Target, ribonuclease P protein component: MTLGKSERLKSKTELEALFKEGDSLRSGPFIFLWKWNESNAASPVQVAFSVPKKNFKKATDRNLMKRRIRESYRVNKVGIFEAMHESGKQLALFIIFRNPEPLEYDEVHDKIIVALKRLEKEIERKLGNE

Starting binder: MSEEEILEFAKFIYEEVFGEVDDDDDDGENIYNALLKPFVQIAKKELGIKPKGFANTLKILSKFFKDDIEKAKKKFEKYLKKKQ

All structures and binding outcomes here are computed predictions, untested by experiment.

## Round 1: L35E+F65P

L35E+F65P is predicted to bind far more weakly than the starting design, the first reference. Binder L35 in helix 2 rests on target F19, and loop residue F65 on target I31 and R98. The variant cannot be placed reliably, perhaps because both hydrophobic contacts are disturbed at once.

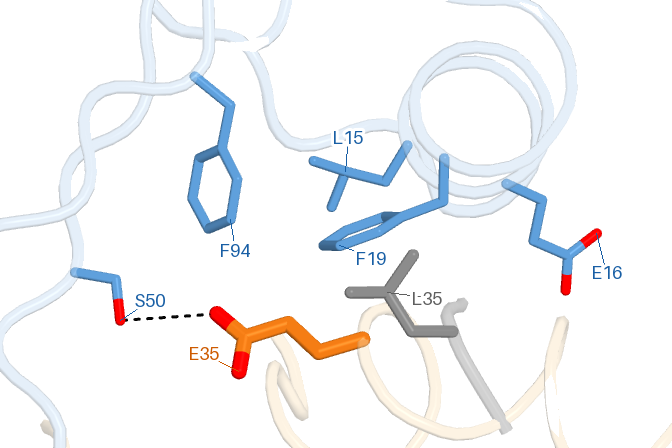
L35E near target L15, F19 and F94, with the old side chain gray, the new one orange and target residues blue. Each close-up shows one of several predicted models, with close polar atoms joined by dashes; some don't hold up in repeat predictions, and the text doesn't count them.

## Round 2: A34L+L35I+N56H

A34L+L35I+N56H is predicted to be very harmful. In the reference, binder A34 meets target K12 and L15, while N56 in helix 3 hydrogen-bonds to the backbone of target G22. No dependable pose emerges, so the damage cannot be traced to any one mutation.

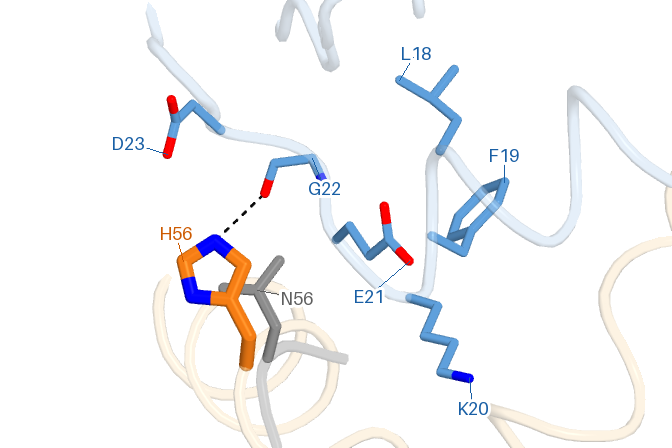
N56H beside target F19, K20, E21 and G22.

## Round 3: A34L+L35V

With A34L+L35V, the binder is predicted to bind more weakly. Both helix 2 positions keep their partners, target K12 and L15 for L34 and target F19 for V35, but binder D27 loses its salt bridge to target R70. Resizing these side chains may alter how the helix sits.

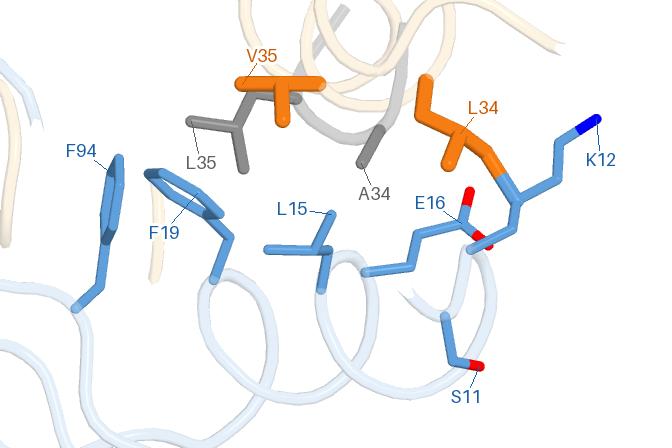
A34L+L35V with target K12, L15 and F19.

## Round 4: Q41E+A55S+T57V

Q41E+A55S+T57V is predicted to be harmless but no improvement, so the reference stays. In helix 3, T57V gives up hydrogen bonds to the backbone of target F19 and packs against target F19, G22, D23 and L33. The new binder S55 hydrogen-bonds to that same backbone, which may compensate. Binder position 41 makes no lasting contact either way.

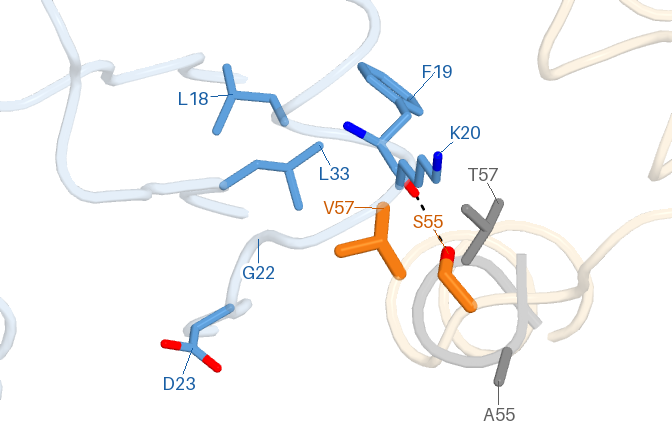
A55S+T57V among target F19, K20, G22 and L33.

## Round 5: G19W+N30V

The G19W+N30V variant is predicted to bind more weakly. Both original residues only graze the target. Now W19, in a binder loop, lies against target P52 and K53, and V30 against target K10. The added packing apparently fails to offset other changes, which include loss of the bridge from binder D27 to target R70.

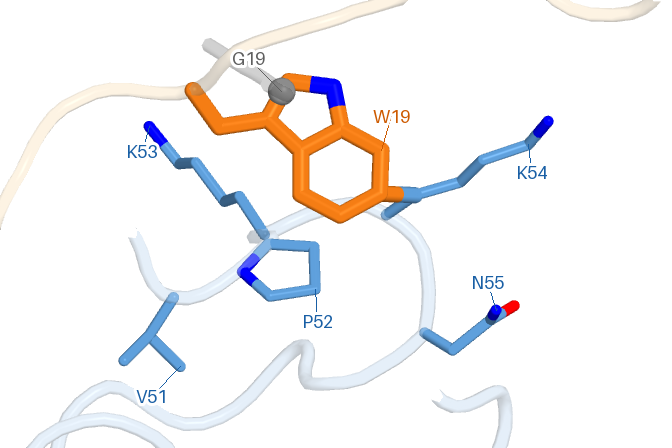
G19W next to target P52, K53 and K54.

## Round 6: D25Y+N33V+L35F

Together, D25Y+N33V+L35F is predicted to be harmful. Binder D25 pairs with target K66 and R70, salt bridges that a neutral tyrosine cannot make, and binder D27 also lets go of R70. N33V drops a contact with target K12. Binder F35 reaches target L15 and F94 as well as F19, but the lost charge pairing may outweigh this.

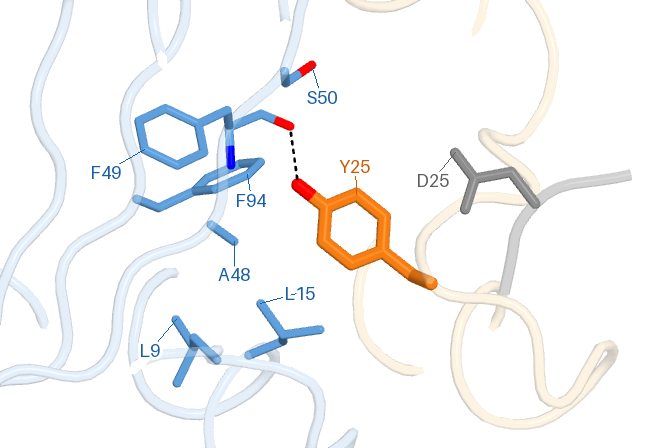
D25Y near target L9, L15 and F94, with the old binder laid onto the new pose.

## Round 7: D68Y

D68Y is predicted to bind more tightly and becomes the reference. This helix 4 position trades salt bridges with target K54 and R98 for a hydrogen bond to target N55. Elsewhere, binder D27 and N30 engage target K10, and binder A34 moves from target K12 to E16, so the benefit may be indirect. The bridge from binder D27 to target R70 disappears here too, so losing it need not weaken predicted binding.

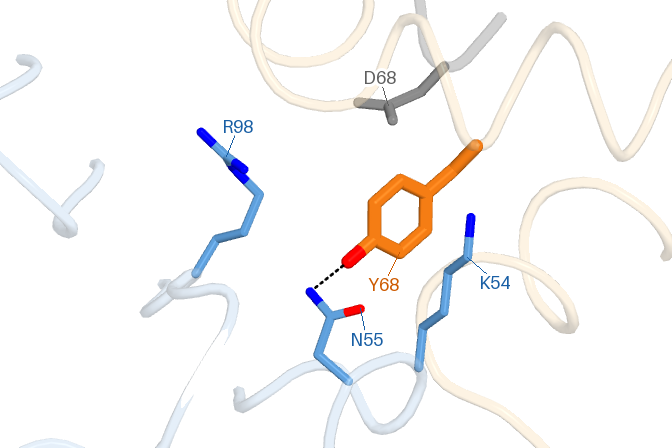
D68Y with target K54, N55 and R98.

## Round 8: F18T+E20Y+I60N

Against the new reference, F18T+E20Y+I60N is predicted to bind much more weakly. Binder F18 in helix 1 covers target V51 and P52, I60 in helix 3 meets target S24 and I31, and E20 just brushes target K53. The variant has no reliable pose, plausibly because two hydrophobic contact residues turn polar, although E20Y may contribute.

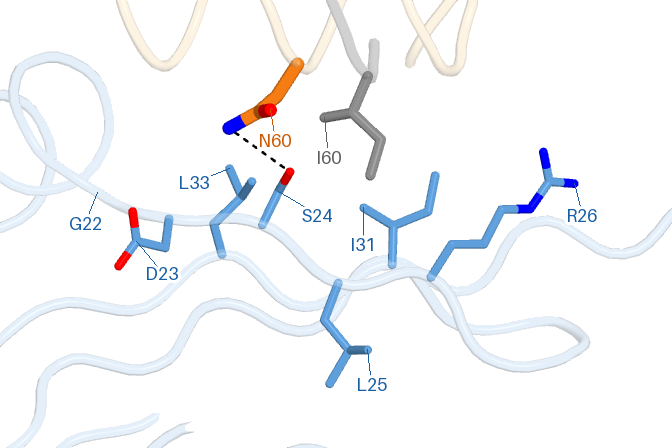
I60N facing target S24, I31 and L33.

## Round 9: N30F

On its own, N30F is predicted to be harmful. Binder N30 hydrogen-bonds to the backbone of target K10, whereas phenylalanine spreads over target L9, K10, S11, K12 and L15. The binder shifts, and its A34 leaves target E16 and F19. In this background, the broader packing seems not to repay the rearrangement.

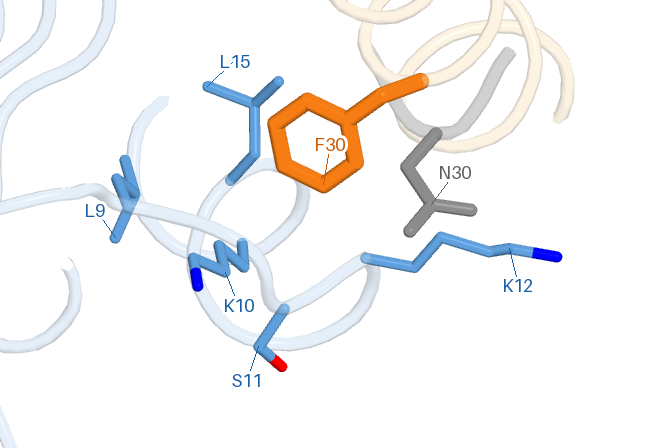
N30F against target L9, K10, S11, K12 and L15.

## Round 10: F18Q+I60T

F18Q+I60T is predicted to bind far more weakly, and no convincing complex forms. The binder residues that meet target V51 and P52, and S24 and I31, again become polar, this time with binder E20 intact. At least one of the two positions probably needs a hydrophobic side chain.

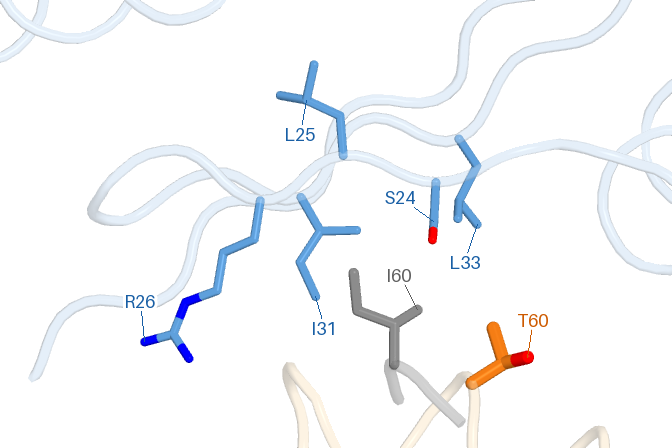
I60T near target S24, I31 and L33, with the variant laid onto the earlier design's pose.

## Round 11: E20Y+N33E

The pair E20Y+N33E is predicted to be strongly harmful. Two glancing contacts become closer, binder Y20 with target K53 and binder E33 with target K12. However, binder A34 loses target E16 and F19, and binder I60 loses target I31. Contacts with flexible lysines may be a poor exchange for that packing.

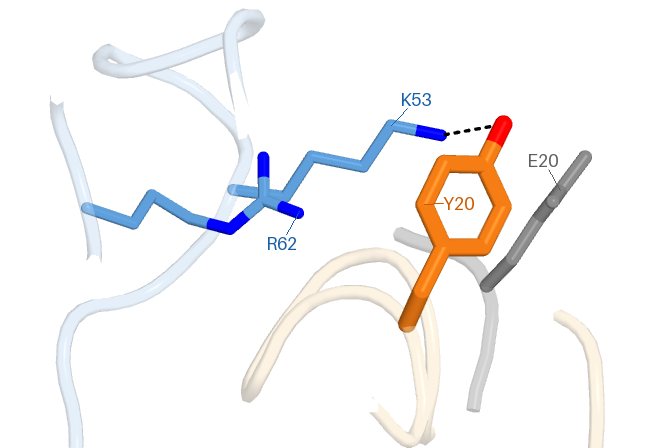
E20Y with target K53 and R62.

## Round 12: I31S+I60M

A binder carrying I31S+I60M is predicted to bind much more weakly. Binder I31 in helix 2 sits against target L15 and F94, a nonpolar surface ill suited to serine. Methionine keeps position 60 hydrophobic but changes its shape. The pose is too uncertain to separate these effects.

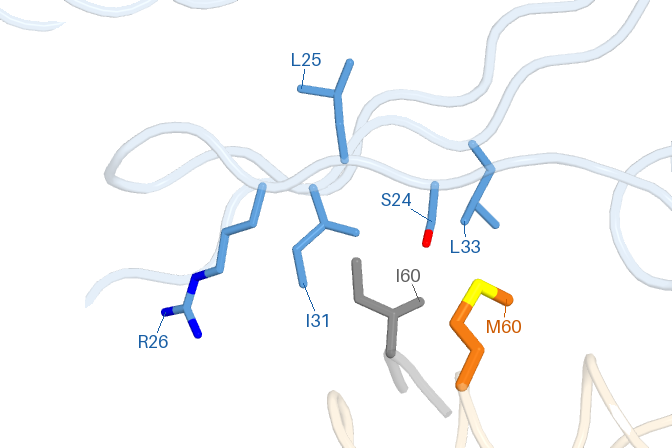
I60M beside target S24, I31 and L33.

## Round 13: D26E

D26E is predicted to be very harmful. Neither side chain at this loop position holds a target contact, so local chemistry does not explain the result. The binder does move: its F18 exchanges target P52 for F94, and its A34 leaves target E16 and F19 for K12.

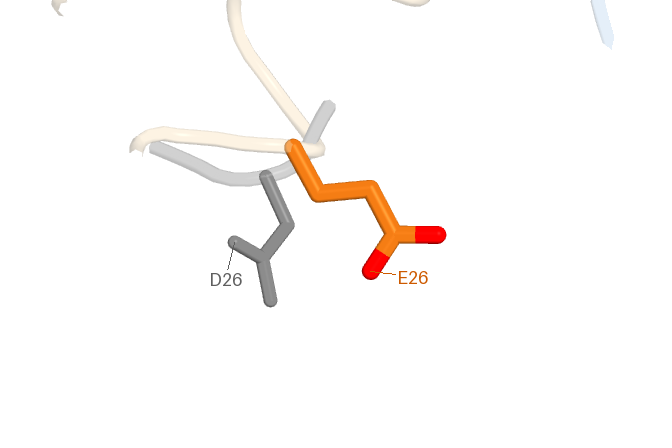
D26E, with no target residue close enough to draw.

## Round 14: D27E

D27E is predicted to bind about as tightly as the reference and is not kept. The longer acid in helix 2 still lies against target K10 and adds a salt bridge to target R8, with no evident net benefit.

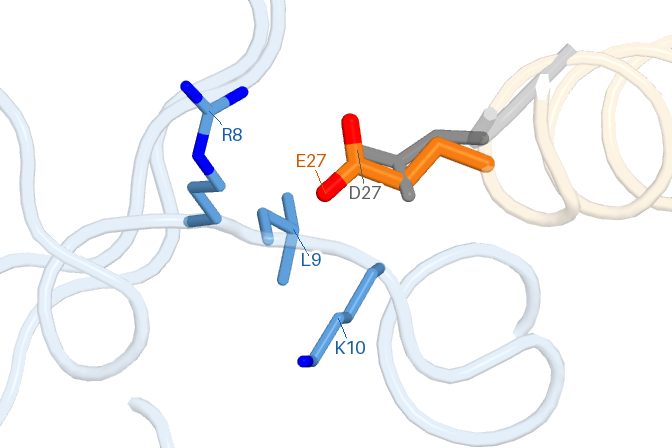
D27E alongside target R8, L9 and K10.

## Round 15: D26E+N30F+Y68E

D26E+N30F+Y68E is predicted to be helpful, and all three mutations enter the reference. Binder F30 replaces a hydrogen bond with packing across target L9 to K12 and L15. Y68E swaps the hydrogen bond to target N55 for a salt bridge to target R98, while binder E26 has no stable partner. The pose shifts, and binder D27 regains target R70. D26E and N30F are each predicted to be harmful alone, so their effects appear to depend on the accompanying mutations.

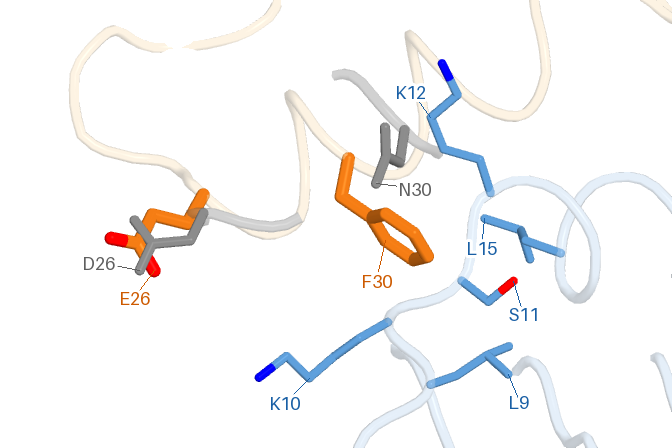
D26E+N30F, shown with target L9, K10, S11, K12 and L15.

## Round 16: V40A+Q41E+Y79W

V40A+Q41E+Y79W is predicted to bind more weakly. These positions in helices 2 and 4 have no persistent target contact before or after. Binder N56 loses a hydrogen bond to the backbone of target F19, but binder F18 and E20 gain contacts, leaving the cause unclear.

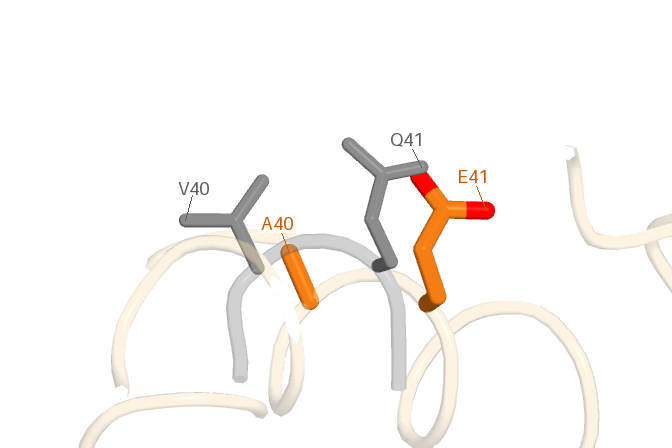
V40A+Q41E, with no target residue within drawing range.

## Round 17: V40A+K66P

With V40A+K66P, the design is predicted to bind more tightly, and both mutations are kept. Neither position engages the target steadily, before or after. Binder F18 leaves target S50, gaining target P52 and a backbone hydrogen bond with target K53. Binder E16 pairs with target K54, while binder E68 loses target R98. Proline may stiffen the loop before helix 4, but neither mutation is tested alone.

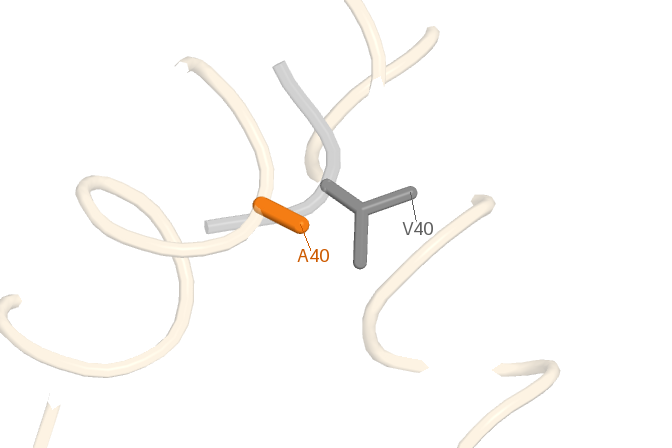
V40A, with no target residue near enough to show.

## What the target wants

The best design comes from round 17 and is predicted to bind far more tightly than the start, with a confidently modelled interface. Its net changes are D26E+N30F+V40A+K66P+D68E.

Final binder: MSEEEILEFAKFIYEEVFGEVDDDDEDGEFIYNALLKPFAQIAKKELGIKPKGFANTLKILSKFFPDEIEKAKKKFEKYLKKKQ

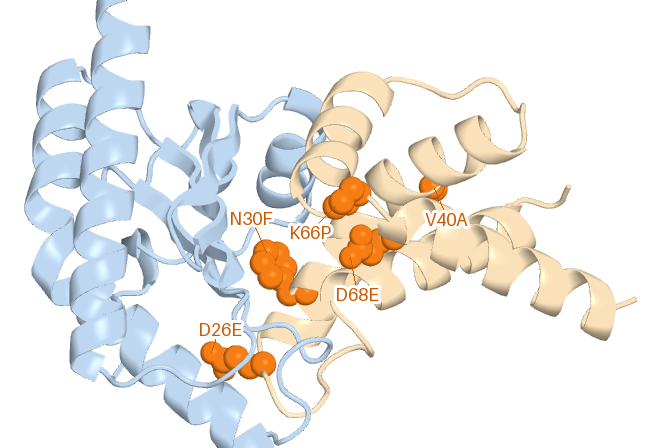
The final complex, with the target pale blue, the binder pale orange and side chains that differ from the start as orange spheres.

The predictions favor a hydrophobic center. Binder L35, P38, F39, T57 and I60 surround target F19. Binder F18 and I31 cover target F94, while binder F64 and F65 meet target I31. A small A34 fits against target K12 and L15, where the aromatic binder F30 also packs, though F30 is favored only in combination. The polar binder residues N56 and T57 hydrogen-bond to the target backbone at F19.

Around this center, the models favor acids facing the target's basic residues. Binder E16 pairs with target K54, E20 with target K53, D22 and D24 with target R62, D25 with target K66, E26 with target R8, and D27 with target R70.

The predictions argue against polar replacements at binder positions 18, 31, 35 and 60, and against tyrosine in place of the acids at 20 and 25, although all of this evidence comes from combined mutations. Extra contacts alone do not ensure tighter predicted binding, and positions that do not touch the target can still move the whole pose.